# Antibody side chains at a strand surface of a DUF1857 protein

A lone arginine stands out in an otherwise acidic site, formed by strands and a neighboring loop, on the target, a DUF1857-domain-containing protein from leotiomyceta.

Target sequence: MTVIYAAATAVVNPPGSELLISQDQLWEALELKRTQRFLAVIDTCEVLEDIDDTILREVKFKDGGGKFKAPVIGKTVQERVTHHAPISSTSGAGVEMFNVVGNTSRVLNIVSTGANPGELYLTFTFEWDHPEIEKGSAEELAKQIQYQASAPAGLAGTLGKIREMVKAGELGGSIIPSEAKPPSSSNRNSMELVQV

Starting antibody Fv: VH: EVQLVESGGGLVQPGGSLRLSCAASGFTFNLYTMNWVRQAPGKGLEWVGFIRSRRRGETTEYSTSVKGRFTISRDNSKNTLYLQMNSLRAEDTAVYYCARNRYLLYLEFWGQGTLVTVSS VL: DIQMTQSPSSLSASVGDRVTITCRASSSINSVHWYQQKPGKAPKLLIYDTFLLQSGVPSRFSGSGSGTDYTLTISSLQPEDFATYYCQQFQSSIWTFGQGTKLEIK

Predicted complex (target, then binder):
């Protein structure tokens, strides 16, 4: 039994960007991501319950979409998604936490700022619980290589989708809606990780 | 303190109808999915159905054993859950429990139950 | 539909014994939840999400499992633990209970 870790960080607004994403826009996109079919490999995303700062969702993957899945996840995954919103629109950190129901797998989507004003980062961390994989095995190493290679691509795909939403005017003021709206389109070139 | 109190059970003939009520207190009723579960005498637990929260549109789901015969509804202004049972059969004889879920996954709070007996 | 099968259907044990009850799903599920029911009483939640104890439940109760096979363990049986135990799952809008395991004093 083992837990396999991966992570990736991206600069949200690289030097020379014509399109700037605000912290509020980035956070709004993450809120929409928890409730919608954000990535093309997802067949369905159903919000089962929404209480306080936590939702329960059930995500069903398309055939082949589960190749990066945690060990106890079939084609269907139930997750509790908890939000720790940024304290202010200009500083601090926001954390969106995905806890997989029935094992210890966890994903964090982290919005953070740097030492200099205007620096904005998006970080994904993954903790994949694999009770079927023996620690120190060749299978563990193969999964570690796979997950660590996939993390930057999944993050880049998510950021690409967010940039499309900003360009299309789909992100604006932050009001927690009673019902989330689906995205207007999906990014056909996204590399996808389970839960991201 | 969360409390759920069922009422309306009794003796009814096959083919008859009966309406059960569940009075809820100690929580914000409209935020929660509510369930009916039954237990035939000396038998195990059988899920009957649920009705989702106000925010989730108050949609219903039913077990195949009761679908088309039973209707779950709620009155959020009275904090009350209902089960309308029609075309009753002998196999519907059971104690009927009202239960509140946590995140639609498991049943955290249960009422004491009300007995429905279907016999000639 | 997903069927939940408990084993054994009944079990006799003595105070202080270690007891294991199993629950098998007909296809892979995300988690199992466990309930205790004493005669004439409503069921009471013991364990949710396979391994998390409900508030007020003694640490002698534990749960484990994944996929299709799940267990409830009582590490040192106490007099108040003689009851019927049920497993339950929810997935794809379907609630399913196991048939129950009656735990009796030897």
């Amino acid at each position: 039994m083992t837990v396999i870790y991966a992570a990736a960080t991206a600069v949200v607004n690289p030097p020379g960007s014509e399109l700037l994403i605000s912290q509020d826009q980035l956070w709004e996109a993450l809120e929409l991501k928890r409730t919608q079919r954000f990535l093309a490999v997802i067949d369905t995303c159903e919000v089962l319950e929404d209480i306080d700062d936590t939702i329960l969702r059930e995500v069903k993957f398309k055939d082949g979409g589960g190749k990066f899945k945690a060990p106890v996840i079939g084609k269907t995954v139930q997750e509790r998604v908890t939000h720790h919103a940024p304290i202010s629109s200009t500083s601090g950190a926001g954390v969106e936490m995905f806890n997989v129901v029935g094992n210890t797998s966890r994903v964090l989507n982290i919005v953070s700022t740097g030492a200099n004003p205007g620096e904005l980062y998006l970080t994904f961390t993954f903790e994949w619980d694999h009770p079927e994989i023996e620690k120190g095995s060749a299978e563990e190493l193969a999964k570690q290589i796979q997950y660590q290679a996939s993390a930057p691509a999944g993050l880049a795909g998510t950021l690409g989708k967010i940039r499309e939403m900003v360009k299309a005017g789909e992100l604006g003021g932050s009001i927690i809606p009673s019902e989330a709206k689906p995205p207007s389109s999906s990014n056909r070139n996204s590399m996808e990780l389970v839960q991201v | 303190e969360v409390q759920l109190v069922e009422s309306g059970g009794g003796l009814v003939q096959p083919g008859g109808s009966l309406r059960l009520s569940c009075a809820a207190s100690g929580f914000t009723f409209n935020l929660y999915t509510m369930n009916w579960v039954r237990q035939a005498p000396g038998k195990g637990l059988e899920w009957v159905g649920f009705i989702r929260s106000r925010r989730r549109g108050e949609t219903t789901e039913y077990s195949t054993s009761v679908k088309g015969r039973f209707t779950i509804s709620r009155d959020n202004s009275k904090n009350t859950l209902y089960l309308q049972m029609n075309s009753l059969r002998a196999e519907d004889t059971a104690v009927y429990y009202c239960a509140r879920n946590r995140y639609l996954l498991y049943l955290e709070f249960w009422g004491q139950g009300t007995l429905v007996t279907v016999s000639s | 539909d997903i069927q939940m099968t408990q084993s054994p259907s009944s079990l006799s044990a003595s105070v202080g014994d270690r007891v294991t009850i199993t629950c098998r799903a007909s296809s892979s599920i995300n988690s199992v939840h466990w309930y205790q029911q004493k005669p004439g009483k409503a069921p009471k939640l013991l364990i949710y999400d396979t391994f998390l104890l409900q508030s007020g439940v003694p640490s002698r109760f534990s749960g484990s499992g994944s996929g299709t096979d799940y267990t409830l363990t009582i590490s040192s049986l106490q007099p108040e633990d003689f009851a019927t135990y049920y497993c339950q799952q929810f997935q794809s809008s379907i609630w399913t209970f196991g048939q129950g395991t009656k735990l009796e004093i030897k």

All structures and binding outcomes here are computed, not measured. Antibody residues are labeled heavy or light and numbered sequentially along each chain. The starting Fv is the first running best.

## Design 1

It seems that tyrosine in place of light Phe90 is unfavorable to predicted binding. Both CDR-L3 residues make a backbone hydrogen bond to target Gln78, so the contacts do not explain the cost of the added hydroxyl. The change is dropped.

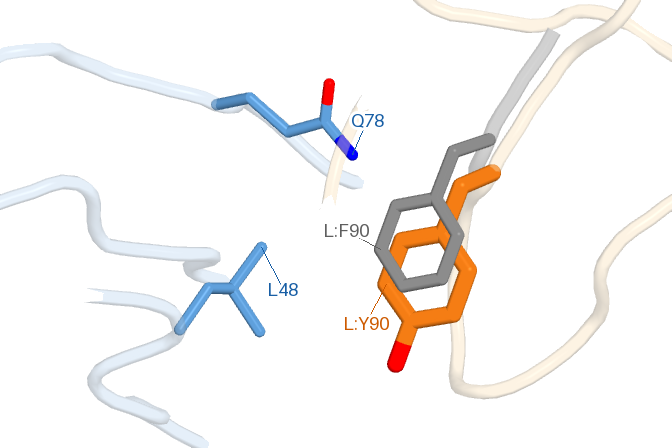
Tyrosine (orange) in place of light Phe90 (gray), with target Leu48 and Gln78 (blue). The close-ups each come from a single predicted structure, whose polar contacts are dashed; the text counts only contacts that most of the models share.

## Design 2

If the binder takes on methionine in place of both heavy Leu105 and light Phe90, serine in place of light Phe51 and alanine in place of light Ser92, its predicted engagement will likely be greatly impaired. Originally, heavy Leu105 rests against target Leu56 and Val101, and light Phe51 against target Asn103 and Thr104. That packing may suffer, but the variant cannot be placed reliably. None of the changes is kept.

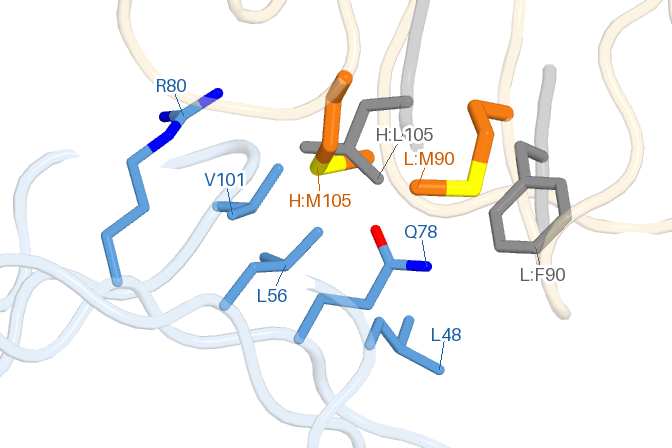
Methionine in place of heavy Leu105 and light Phe90, with target Leu48, Leu56, Gln78 and Val101.

## Design 3

In silico, alanine in place of heavy Leu31, phenylalanine in place of heavy Leu104 and Tyr106, and asparagine in place of light Asp49 should sharply lower affinity. No dependable complex emerges. Neutral asparagine cannot retain the salt bridge to target Arg80, and a ring may fit poorly where heavy Leu104 meets target Leu48, though neither cause is isolated. The running best stands.

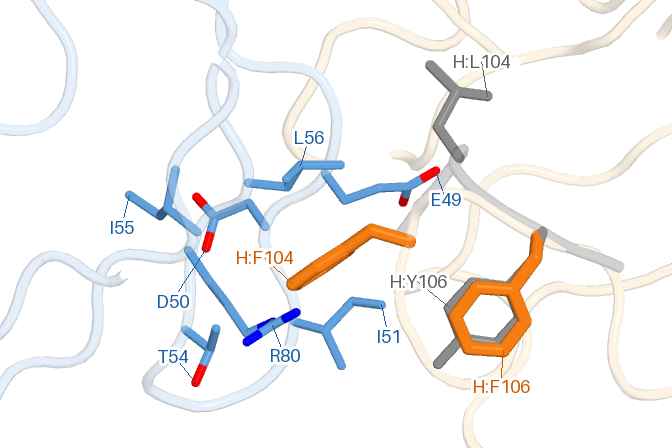
Phenylalanine in place of heavy Leu104 and Tyr106, with target Glu49, Leu56 and Arg80.

## Design 4

Tryptophan in place of light Asp49 seems highly unfavorable to predicted binding. This CDR-L2 aspartate pairs with target Arg80, whereas the variant has no well-defined bound arrangement. Lost charge, added bulk or both may be responsible. Aspartate stays.

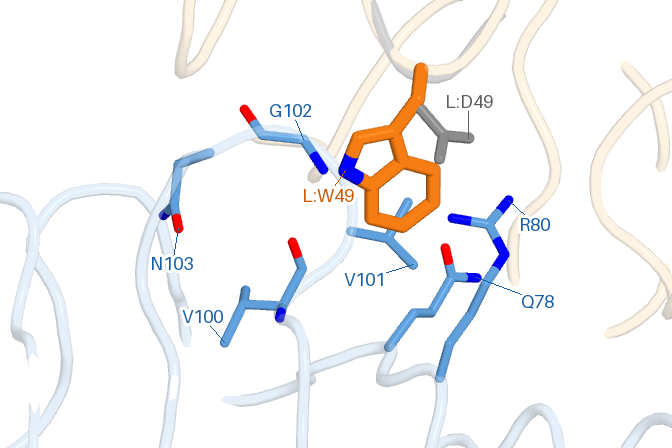
Tryptophan in place of light Asp49, overlaid on the earlier pose, with target Arg80 and Val101.

## Design 5

With aspartate in place of heavy Leu31, modelled engagement will likely be enhanced. Both CDR-H1 residues only graze target Glu49 and Ile51, leaving the gain unexplained by contacts. A polar group may simply suit this peripheral position. This design becomes the running best.

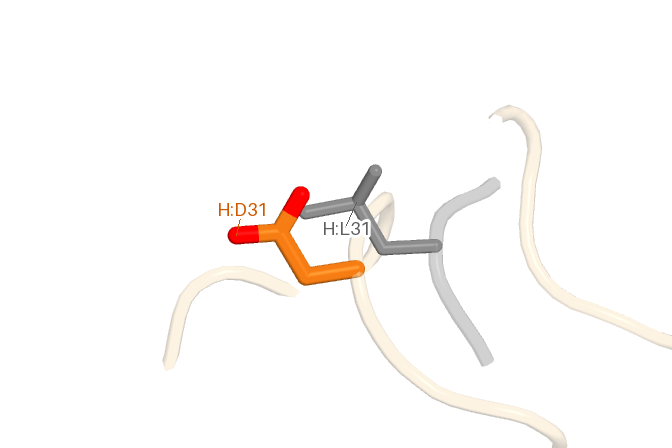
Aspartate in place of heavy Leu31, with no target residue near enough to draw.

## Design 6

In silico, phenylalanine in place of heavy Tyr103 should not appreciably alter affinity. The CDR-H3 ring still lies against target Thr54, Leu56 and Arg80, and now also meets target Glu49 and Ile51. The hydroxyl appears dispensable, but the change is not adopted.

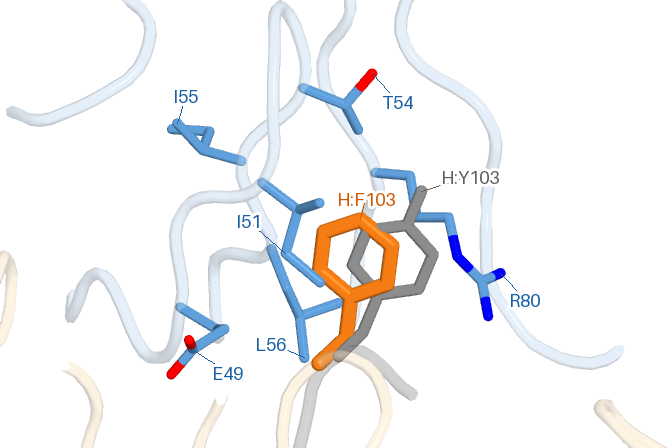
Phenylalanine in place of heavy Tyr103, with target Ile51, Thr54, Leu56 and Arg80.

## Design 7

Serine in place of heavy Asn30, with phenylalanine in place of heavy Tyr103, seems inconsequential for predicted binding. Neither residue at heavy position 30 holds a lasting target contact, and the ring sits as in Design 6. A new hydrogen bond from heavy Ser53 to target Glu49 brings no evident benefit. The running best is unchanged.

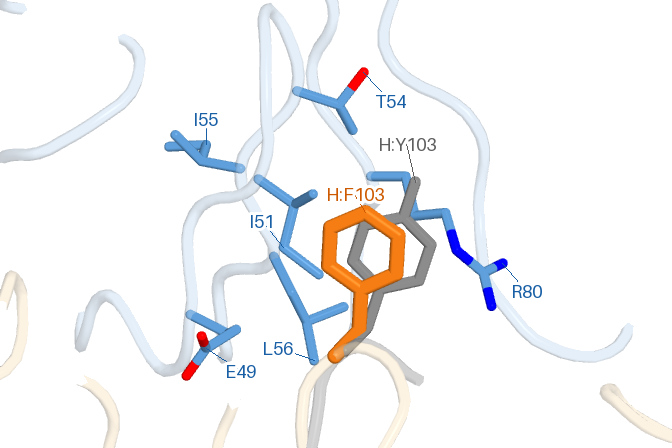
Phenylalanine in place of heavy Tyr103, with target Glu49, Ile51, Leu56 and Arg80.

## Design 8

If the binder takes on tyrosine in place of light Ser31 and glutamate in place of light Asp49, its engagement is expected to be impaired. Glutamate preserves the salt bridge to target Arg80. Tyrosine covers target Gln78, Val101 and Gly102, which serine only brushes, and hydrogen-bonds to the glutamine. However, neighboring light Asn30 loses its hold on target Val77 and Gln78, perhaps displaced by the ring. Both changes are discarded.

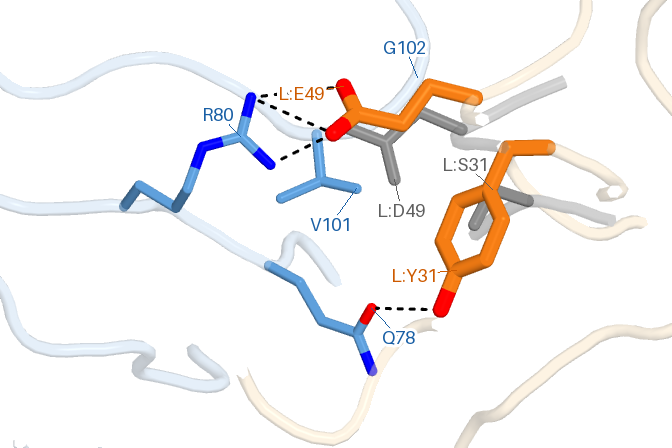
Tyrosine in place of light Ser31 and glutamate in place of light Asp49, with target Gln78, Arg80 and Val101.

## Design 9

In silico, histidine in place of heavy Thr33 and lysine in place of light Leu52 should raise affinity. Histidine keeps a hydrogen bond to target Glu49, though threonine's backbone bond is lost, and lysine sits near the like-charged target Arg80. Neither looks helpful locally. Elsewhere, heavy Tyr103 leaves target Thr54 and Leu56, while heavy Arg102 gains packing with target Ile51 and a salt bridge to target Asp52. This rearrangement may underlie the gain. Both changes enter the running best.

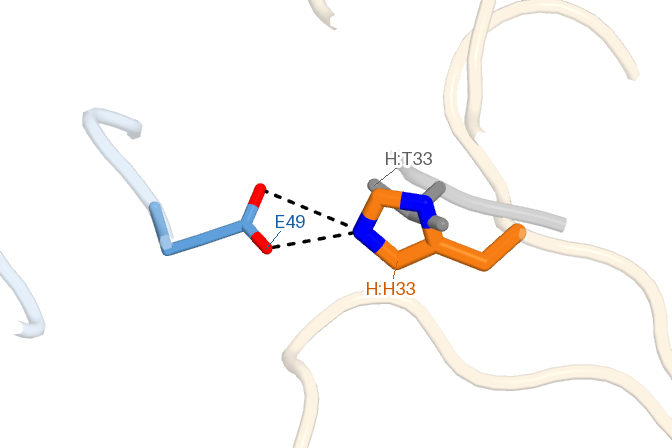
Histidine in place of heavy Thr33, with target Glu49.

## Design 10

Together, glutamate in place of heavy Tyr103, leucine in place of light Phe51, tyrosine in place of light Phe90 and arginine in place of light Ser93 seem favorable to predicted binding. Glutamate trades contacts with target Ile51 and Asp52 for packing against target Leu56 and a salt bridge to target Arg80. Arginine pairs with target Glu46, where serine had no stable partner. Leucine retains contact with target Asn103, and tyrosine reaches target Leu48.

The new charge pairs plausibly drive the gain, although no change is isolated here. All four are carried forward, including the tyrosine disfavored in Design 1.

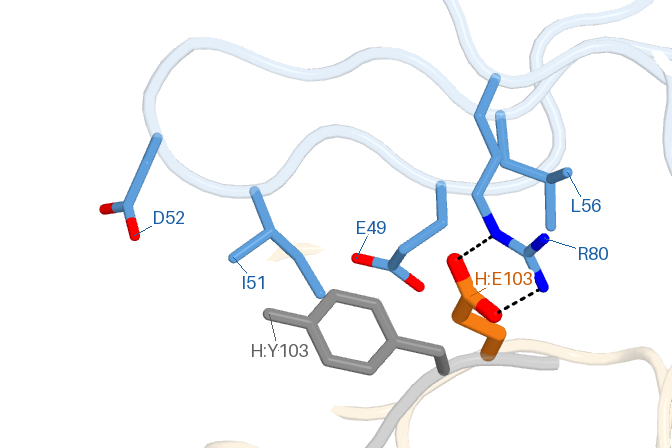
Glutamate in place of heavy Tyr103, with target Ile51, Asp52, Leu56 and Arg80.

## Design 11

With valine in place of light Ser31, computed engagement will likely be impaired. Valine presses against target Val101 and Gly102, which serine merely skims. As in Design 8, closer contact accompanies a poorer result, suggesting that this CDR-L1 position prefers a small polar residue. Serine stays.

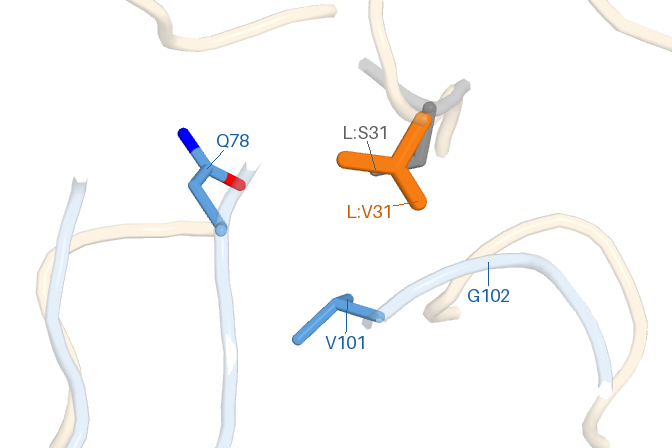
Valine in place of light Ser31, with target Gln78, Val101 and Gly102.

## Design 12

In silico, glycine in place of heavy Arg102, with phenylalanine in place of heavy Glu103, light Leu51 and light Tyr90, should lower affinity. Glycine gives up target Ile51, and light Phe51 loses target Asn103, while light Phe90 keeps tyrosine's contacts. Heavy Phe103 packs broadly but cannot form a salt bridge with target Arg80. Lost charge pairing and a more flexible CDR-H3 may both contribute. The running best is retained.

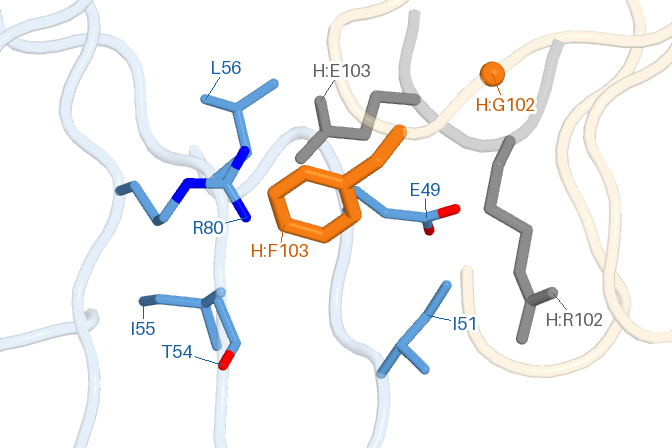
Glycine in place of heavy Arg102 and phenylalanine in place of heavy Glu103, with target Ile51, Leu56 and Arg80.

## Design 13

Lysine in place of light Asn30 seems strongly unfavorable to predicted binding. Asparagine nestles against target Val77 and Gln78 and hydrogen-bonds to the backbone of target Gln78 and Val101. A long, charged side chain probably cannot reproduce that compact amide's geometry, and the variant's placement is uncertain. Asparagine stays.

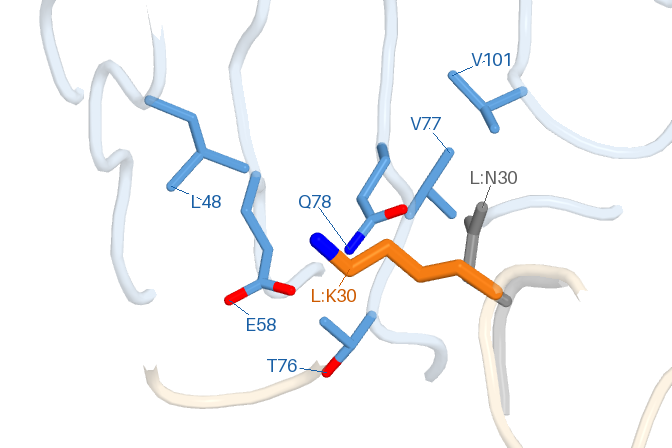
Lysine in place of light Asn30, overlaid on the earlier pose, with target Val77, Gln78 and Val101.

## Design 14

If the binder takes on lysine in place of heavy Leu104 and phenylalanine in place of heavy Tyr106, its engagement is predicted to be severely impaired. Leucine's packing with target Leu48 disappears, as does tyrosine's faint contact with target Arg80. Heavy Glu103 also loses target Leu56 and Arg80. A charge at a hydrophobic contact may unsettle CDR-H3, although the missing hydroxyl could also matter. Neither change is kept.

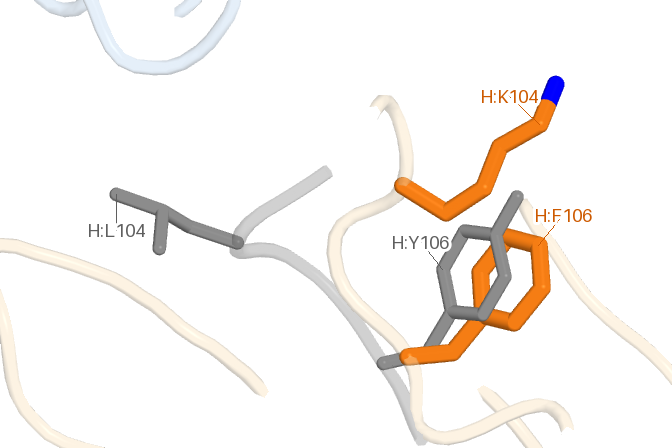
Lysine in place of heavy Leu104 and phenylalanine in place of heavy Tyr106, with the earlier binder overlaid on the new pose and no target residue near enough to draw.

## Design 15

In silico, glutamate in place of heavy Arg102, methionine in place of heavy Leu104, phenylalanine in place of heavy Leu105 and valine in place of heavy Tyr106 should greatly lower affinity. The existing loop covers target Leu48, Ile51, Leu56 and Val101, whereas the variant yields no trustworthy complex. Reshaped packing and another acid near an acidic strand are possible causes. The changes are set aside.

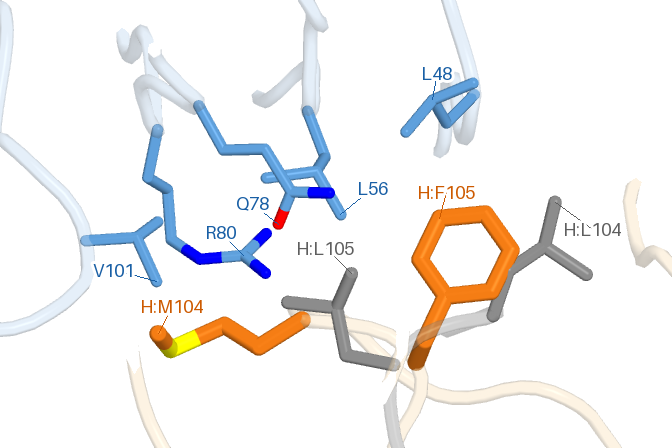
Methionine in place of heavy Leu104 and phenylalanine in place of heavy Leu105, with target Leu48, Leu56 and Val101.

## The resulting Fv and the target's preferences

Design 10 is the overall best, with a confidently modelled interface and far better predicted binding than the starting Fv. It carries heavy Asp31, His33 and Glu103, and light Leu51, Lys52, Tyr90 and Arg93.

Final sequence: VH: EVQLVESGGGLVQPGGSLRLSCAASGFTFNDYHMNWVRQAPGKGLEWVGFIRSRRRGETTEYSTSVKGRFTISRDNSKNTLYLQMNSLRAEDTAVYYCARNRELLYLEFWGQGTLVTVSS VL: DIQMTQSPSSLSASVGDRVTITCRASSSINSVHWYQQKPGKAPKLLIYDTLKLQSGVPSRFSGSGSGTDYTLTISSLQPEDFATYYCQQYQSRIWTFGQGTKLEIK

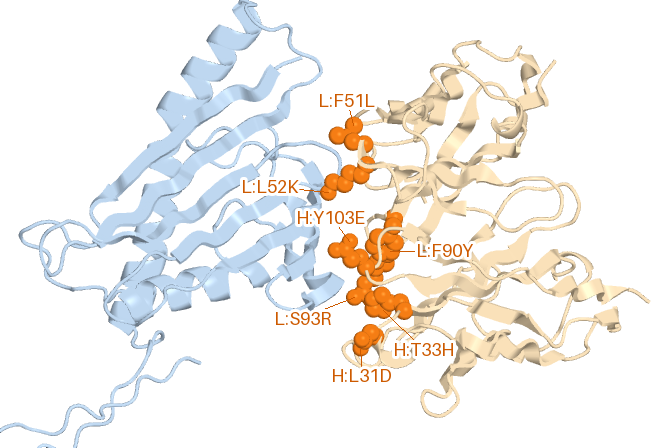
The final complex, with the target pale blue, the binder pale orange and side chains that differ from the start as orange spheres.

The predictions favor complementary charges around a hydrophobic center. Acids at light 49 and heavy 103 pair with target Arg80, arginines at heavy 55 and light 93 meet target Asp50 and Glu46, and heavy His33 hydrogen-bonds to target Glu49. Leucines at heavy 104 and 105 cover target Leu48, Leu56 and Val101, although they are only ever varied alongside other positions. A short amide at light 30 bonds to the target backbone, with a small serine beside it at light 31.

The predictions disfavor a bulky neutral residue at light 49, lysine at light 30, larger side chains at light 31 and combined changes that reshape heavy 104 to 106. On this surface, added contact alone is a poor guide to predicted affinity.